Interviewer: The target is the flavin prenyltransferase UbiX from Eubacteriales: MTKRIIVGLTGASGSIYTLALIKALASLEWQIELVMTPTGEKVLAFETGAERKSFPENVNIHENTNLFSSLASGSYRTSGMVVIPCSMNTLGLMATGTGDHLLARAAQVTLKERRPLVVVPREMPYNIIHLENMLRLARAGATIMPASPGFYHHPQQIQDLVNHVVGRVLDQFGIEHALFERWSGV

The starting minibinder is: QEAALEAADDYIDAYDAFINFDIENGTIDELIEIEENYDEAFDEFLELAEEDEGAWDDAIEYRRRRQ

In silico complex, binder last:
């Protein structure tokens, strides 16, 4: 398996999920190909204070406007893609194949190459259009992993809830981690 | 302009309340309310920012000065 993964950051609240995923992948020496929508980058800066220089050295940032990026080609090998957080706008663009930017193109390439695409929506409630878009992506082979952390691991702070979702994302790629205590039964 | 800054101020307060929520000593009902307020403040700011390209940069600068 190639230790390279595409991470898409979009304009939904919850940039802390993205940072937690990047931190976990960086500690495991994965190469991260990061694409941020303009709004996603603003939310990141506003909520967390993180800037492009804040990212670890294993993060390679691609401009969302650069359709000549290696990420636009199926011949550039990756283990798949995570969109975290995924805004409802980006969800729709991916579900319909109509996005005209690198993040949306990379998602289409990931699907056509039959690589894992994990989409992490953060929205409540969902309307019928959101649900139909999720169904379309799921039928195309994507995993819909909403930011719906579990409480069985006895969280004490919000970061523990974030780590649960990030850990479940890593599970979709078969990546070993210790972000939460696994349920072993009663 | 001023409406956007007021919405940014509400978003800051709601986000800080959410991210600093003490799960150990709080209730699930309190967490739900804080998360809903955060979502509403985010959505309100996002709508204003769609019509004012400078709104995000102003809000980011405002947060830095306030903090």
């Amino acid at each position: 398996m190639t230790k390279r993964i595409i991470v898409g950051l979009t304009g939904a609240s919850g940039s802390i999920y993205t940072l937690a995923l990047i931190k976990a992948l960086a500690s495991l020496e994965w190469q991260i190909e990061l694409v941020m929508t303009p709004t996603g980058e603003k939310v990141l800066a506003f909520e967390t204070g993180a800037e492009r220089k804040s990212f670890p050295e294993n993060v390679n940032i691609h401009e969302n406007t650069n359709l000549f990026s290696s990420l636009a080609s199926g011949s550039y090998r990756t283990s798949g893609m995570v969109v975290i957080p995924c805004s409802m706008n980006t969800l729709g663009l991916m579900a319909t194949g109509t996005g005209d930017h690198l993040l949306a193109r990379a998602a289409q390439v990931t699907l056509k190459e039959r690589r894992p695409l994990v989409v992490v929506p953060r929205e409540m409630p969902y309307n019928i259009i959101h649900l139909e878009n999720m169904l379309r992506l799921a039928r195309a082979g994507a995993t819909i992993m909403p930011a719906s952390p579990g409480f069985y691991h006895h969280p004490q702070q919000i970061q523990d809830l974030v780590n649960h979702v990030v850990g479940r994302v890593l599970d979709q790629f078969g990546i070993e981690h210790a972000l939460f205590e696994r349920w072993s039964g009663v | 302009q001023e409406a956007a800054l007021e919405a940014a101020d509400d978003y800051i307060d709601a986000y800080d309340a959410f991210i600093n929520f003490d799960i150990e000593n709080g209730t699930i009902d309190e967490l739900i309310e804080i998360e809903e307020n955060y979502d509403e403040a985010f959505d309100e700011f996002l709508e204003l920012a769609e019509e004012d390209e400078g709104a995000w940069d102003d809000a980011i600068e405002y947060r830095r000065r306030r903090q």

Designer: All structures and binding effects here are computed predictions, not measurements.

Interviewer: The first candidate is Phe18→Trp, in the binder's first helix, where phenylalanine rests against target Ile158. Does that tend to improve or spoil binding?

Designer: It tends to improve predicted binding, so this becomes the working design. Tryptophan keeps target Ile158 and also reaches Ile16. Its larger ring probably bridges these two hydrophobic side chains.

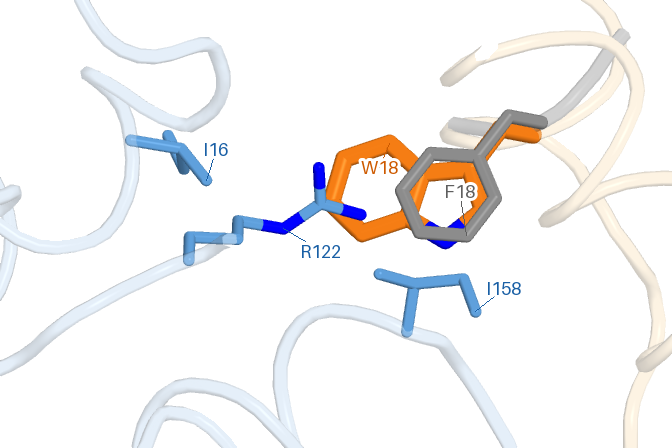
Phe18→Trp, with the old side chain gray, the new one orange, and target Ile16, Arg122 and Ile158 blue. Only one of the repeated predictions is pictured each time, with dashes for its possible hydrogen bonds; only those that persist from model to model count as bonds in the text.

Interviewer: In the binder's loop, Asp22 grazes target Gln156, while Ile23 contacts target Pro155 through Ile158 and Leu161, with a backbone hydrogen bond to Gln156. How would binding shift with Asp22→Ile/Ile23→Asp?

Designer: It is predicted to weaken sharply, and both are dropped. No reliable bound arrangement emerges. Putting a charge against a largely hydrophobic patch could explain that, though neither replacement is isolated.

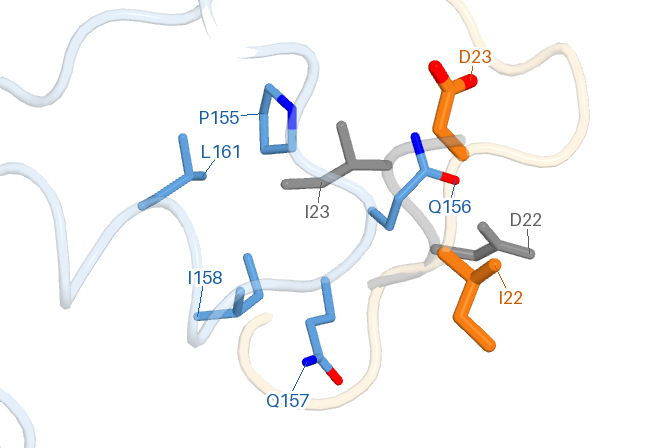
Asp22→Ile/Ile23→Asp beside target Pro155, Gln156, Gln157, Ile158 and Leu161.

Interviewer: Binder Tyr15, in the first helix, lies against target Glu47. Describe the change in predicted affinity with Tyr15→Leu.

Designer: Predicted affinity falls steeply, so tyrosine stays. Leucine still meets that glutamate, leaving the loss unexplained by the contacts.

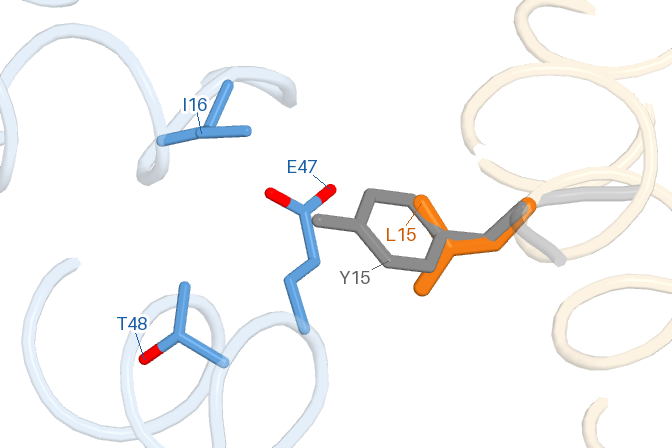
Tyr15→Leu with target Ile16, Glu47 and Thr48.

Interviewer: Trp56, in the binder's third helix, touches target Thr39, Lys42, Val43 and Phe46. What is the expected outcome of Trp56→Phe?

Designer: Diminished binding is expected, so tryptophan remains. Phenylalanine reaches only target Lys42 and Val43, and binder Ile60 loses that lysine. The smaller ring seems unable to span this face of the target helix.

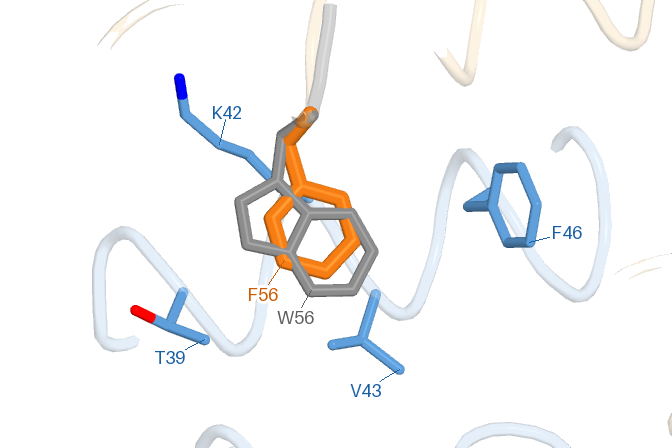
Trp56→Phe beside target Thr39, Lys42, Val43 and Phe46.

Interviewer: Binder Trp18 bridges target Ile16 and Ile158. Does Trp18→Arg tighten or loosen the modelled complex?

Designer: It loosens the modelled complex greatly, and Trp18 is kept. The binder has no dependable placement, probably because a charged group is a poor partner for two isoleucines.

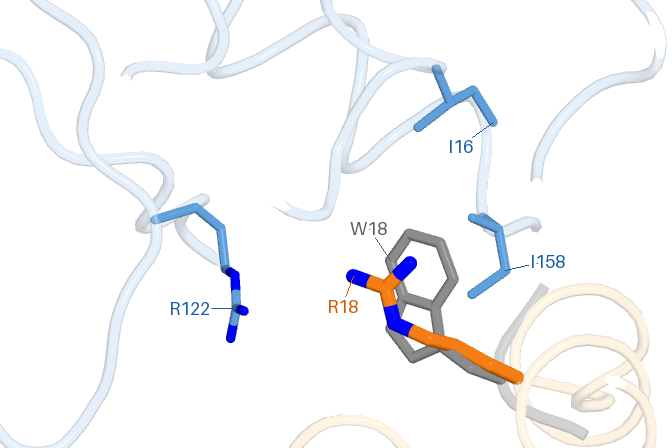
Trp18→Arg with target Ile16, Arg122 and Ile158.

Interviewer: Back in the binder's loop, Asp22 only brushes target Gln156. Does Asp22→Ser improve binding?

Designer: Yes, by prediction, and serine joins the working design. It brushes the same glutamine, so contacts don't explain the gain. A small, neutral, polar residue may simply suit this loop.

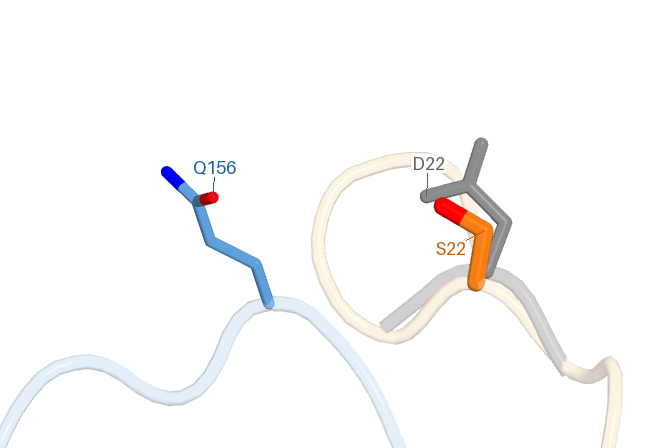
Asp22→Ser near target Gln156.

Interviewer: Ala59, in the binder's third helix, sits against target Phe46. Does Ala59→Val tend to improve or spoil binding?

Designer: It spoils predicted binding badly, so alanine stays. Valine keeps the contact, binder Ala8 also meets target Phe46, and binder Tyr11 and Tyr38 gain hydrogen bonds to target Ser13. However, Tyr11 loses its packing against target Glu47, Tyr38 its bond to the target's Gly14 backbone, and binder Trp18 its contact with target Ile16. The branched side chain may push the binder out of position.

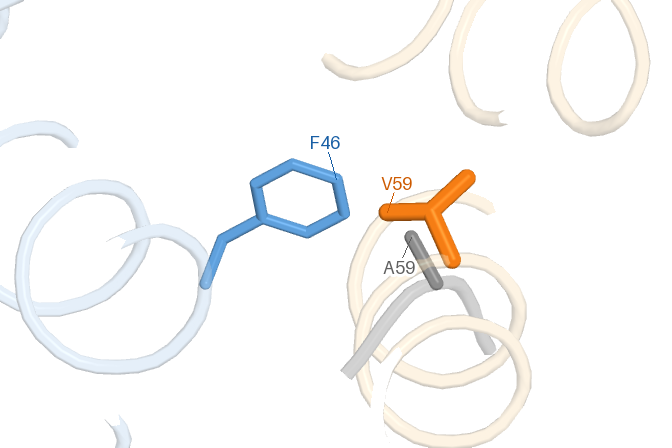
Ala59→Val beside target Phe46.

Interviewer: Binder Phe21, in the loop, skims target Gln157 and Ile158, and Glu36, in the binder's second helix, skims target Met124. How would binding shift with Phe21→Ile/Glu36→Pro?

Designer: It is expected to weaken greatly, and neither is kept. No trustworthy complex is predicted. Proline may disrupt the helix, but its effect can't be separated from losing the aromatic ring.

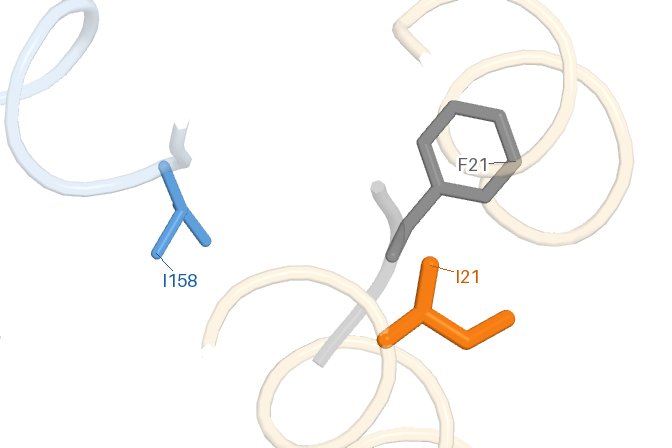
Phe21→Ile near target Ile158.

Interviewer: Ala8, in the binder's first helix, is just within reach of target Phe46. What happens to predicted affinity with Ala8→Thr?

Designer: Predicted affinity falls a long way, so Ala8 remains. Threonine's contact is equally faint. Binder Arg63 gains a hydrogen bond to the target's Glu47 backbone, while binder Ile23 loses target Ile158. These shifts offer no clear explanation, though threonine's lower preference for helices may matter.

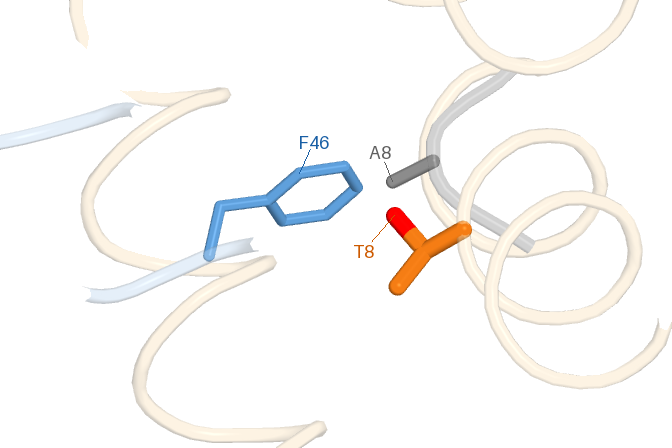
Ala8→Thr with target Phe46.

Interviewer: Binder Asp39, in the second helix, forms a salt bridge with target Arg122, and binder Phe21 still skims target Gln157 and Ile158. What is expected of Phe21→Trp/Asp39→Met?

Designer: Improved binding is expected, and both enter the working design. Tryptophan settles against target Pro155, Gln157 and Ile158, which binder Ile23 gives up. Methionine lies along target Arg122, Glu123 and Met124, and binder Glu36 closes in on Met124. Broader packing at either site could be responsible.

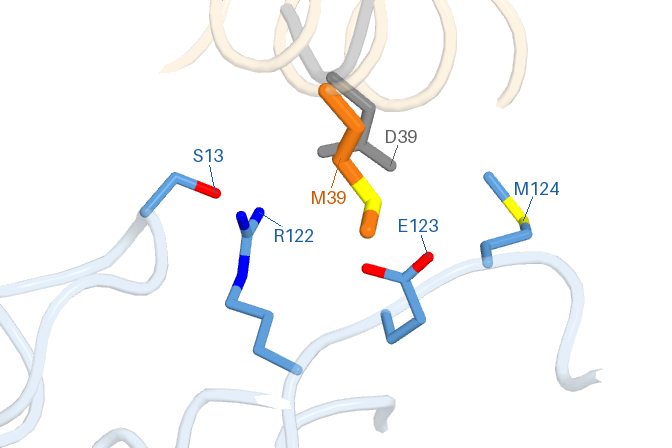
Asp39→Met with target Ser13, Arg122, Glu123 and Met124.

Interviewer: Ile28, in the binder's second helix, has no consistent target contact. Does Ile28→Tyr tighten or loosen the complex?

Designer: It tightens the modelled complex and is carried forward. Tyrosine meets target Phe151 and Pro155 and hydrogen bonds to that proline's backbone. Its ring probably suits those nonpolar neighbours, while its hydroxyl offers a polar anchor.

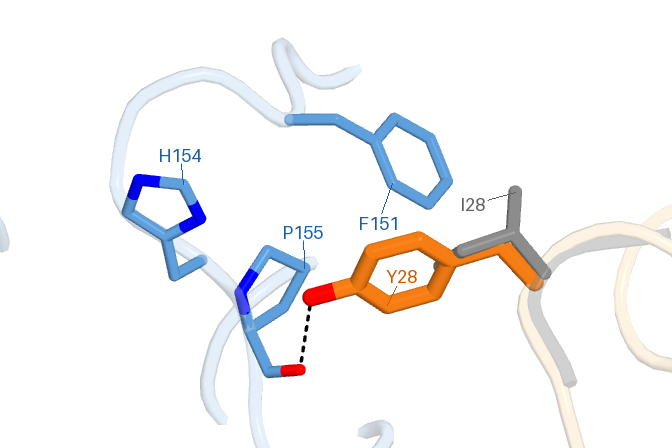
Ile28→Tyr beside target Phe151, His154 and Pro155.

Interviewer: So binder Tyr28 holds target Phe151 and Pro155. Arg63, in the binder's third helix, leans on target Phe46 and hydrogen bonds to its backbone. Does Tyr28→Trp/Arg63→Val improve binding?

Designer: No, predicted binding is much worse, and the working design stands. Tryptophan keeps only target Phe151, valine touches target Phe46, and both hydrogen bonds disappear. Binder Ser22 gains target Gln157, but binder Leu31 and Tyr38 lose packing against target Ile158 and Glu47, respectively. Either missing bond could contribute.

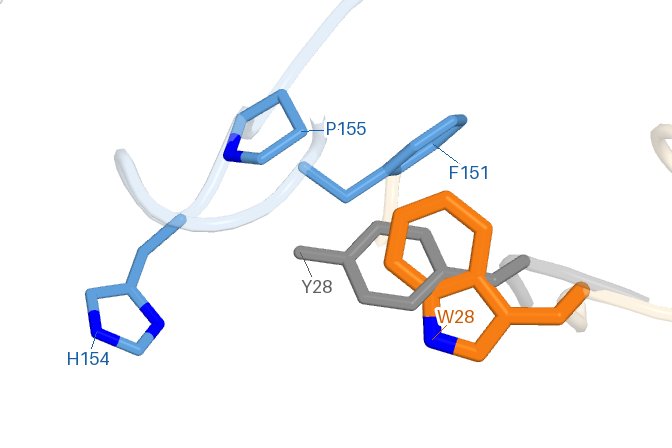
Tyr28→Trp, from the paired replacement, with target Phe151, His154 and Pro155.

Interviewer: Binder Trp21 now covers target Gln156, Gln157 and Ile158. Does Trp21→His tend to help or spoil binding?

Designer: It spoils predicted binding severely, so tryptophan stays. Histidine only grazes target Gln157 and Ile158. Binder Ile23 regains those two and Pro155, but binder Tyr28 loses its packing and bond with that proline, and binder Leu31 loses target Ile158. The large ring appears both to cover this patch and to position its neighbours.

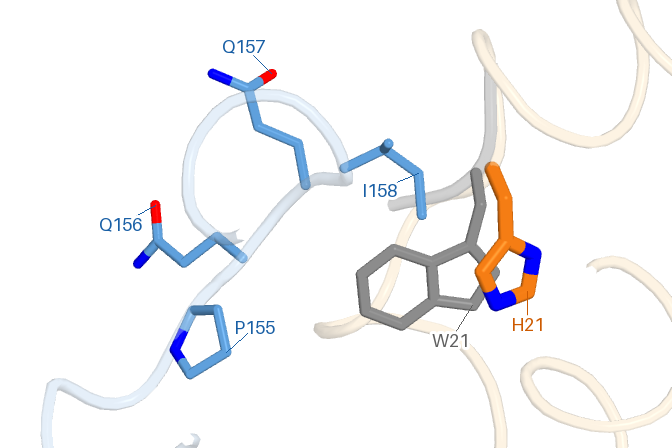
Trp21→His beside target Pro155, Gln156, Gln157 and Ile158.

Interviewer: Binder Phe42, in the second helix, nestles against target Ala12, Ser13 and Val43. Binder Asp57, in the third, forms a salt bridge with target Lys42. How would binding shift with Phe42→Asn/Asp57→Trp?

Designer: It is predicted to weaken drastically, and both are discarded. The binder finds no convincing position. Lost aromatic packing, the lost charge pair, or both may be the cause.

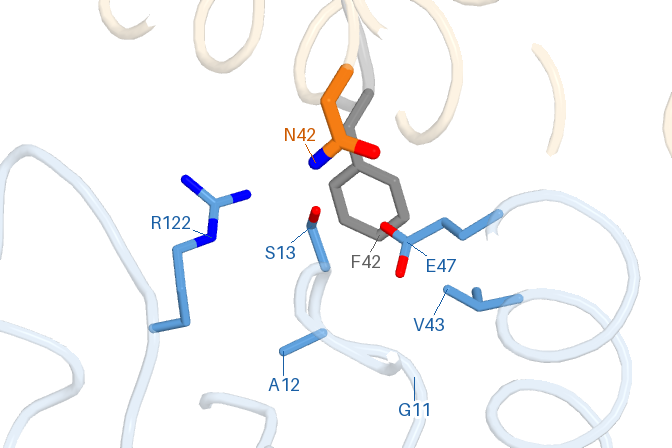
Phe42→Asn with target Gly11, Ala12, Ser13, Val43, Glu47 and Arg122.

Interviewer: Binder Tyr28 still touches target Phe151 and Pro155, bonding to the latter's backbone. How does predicted affinity change with Tyr28→Trp alone?

Designer: Predicted affinity falls, so tyrosine is retained. Tryptophan touches both residues but lacks the hydrogen bond, which probably matters here. Again, binder Ser22 gains target Gln157 and binder Leu31 loses target Ile158. The fall is smaller than with Tyr28→Trp/Arg63→Val, suggesting that replacing the arginine adds its own cost.

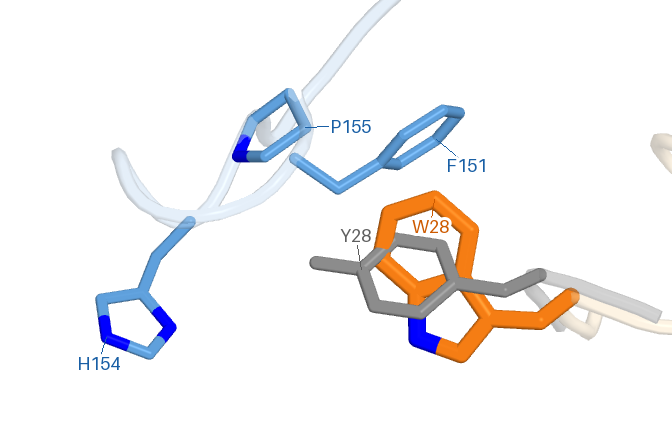
Tyr28→Trp alone, with target Phe151, His154 and Pro155.

Interviewer: Which design comes out best?

Designer: The one carrying Phe18→Trp/Phe21→Trp/Asp22→Ser/Ile28→Tyr/Asp39→Met. It is predicted to bind far better than the start, with a confidently modelled interface.

Its sequence is: QEAALEAADDYIDAYDAWINWSIENGTYDELIEIEENYMEAFDEFLELAEEDEGAWDDAIEYRRRRQ

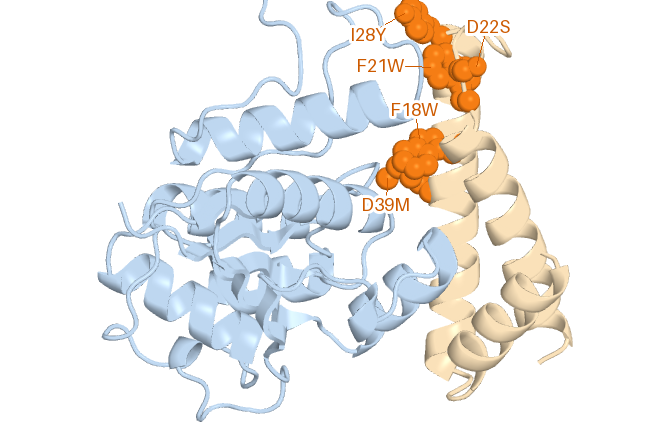
The final complex, with the target pale blue, the binder pale orange, and side chains that differ from the start as orange spheres.

Interviewer: What does this target want from a binder?

Designer: The predictions favor large aromatic side chains: tryptophans at binder positions 18 and 21 around target Ile158, and another at 56 along the target helix bearing Phe46. They prefer tyrosine at binder position 15, against target Glu47, and at 28, where it combines packing with a hydrogen bond to the target backbone. Serine is preferred to aspartate at binder position 22.

The best model also places binder Tyr11 and Tyr38 in hydrogen bonds with target Glu47, binder Phe42 by target Ala12 and Val43, binder Met39 along target Arg122 to Met124, and binder Arg63 on target Phe46. Binder Glu35, Asp57 and Arg64 pair with target Arg122, Lys42 and Glu51, respectively. None of these binder positions is varied alone, so their individual worth is less certain.

The predictions argue against shrinking the aromatic anchors, putting charge against the target's isoleucines, or swapping binder Ala8 and Ala59 for branched residues near target Phe46. More tentatively, they disfavor proline within the binder's second helix.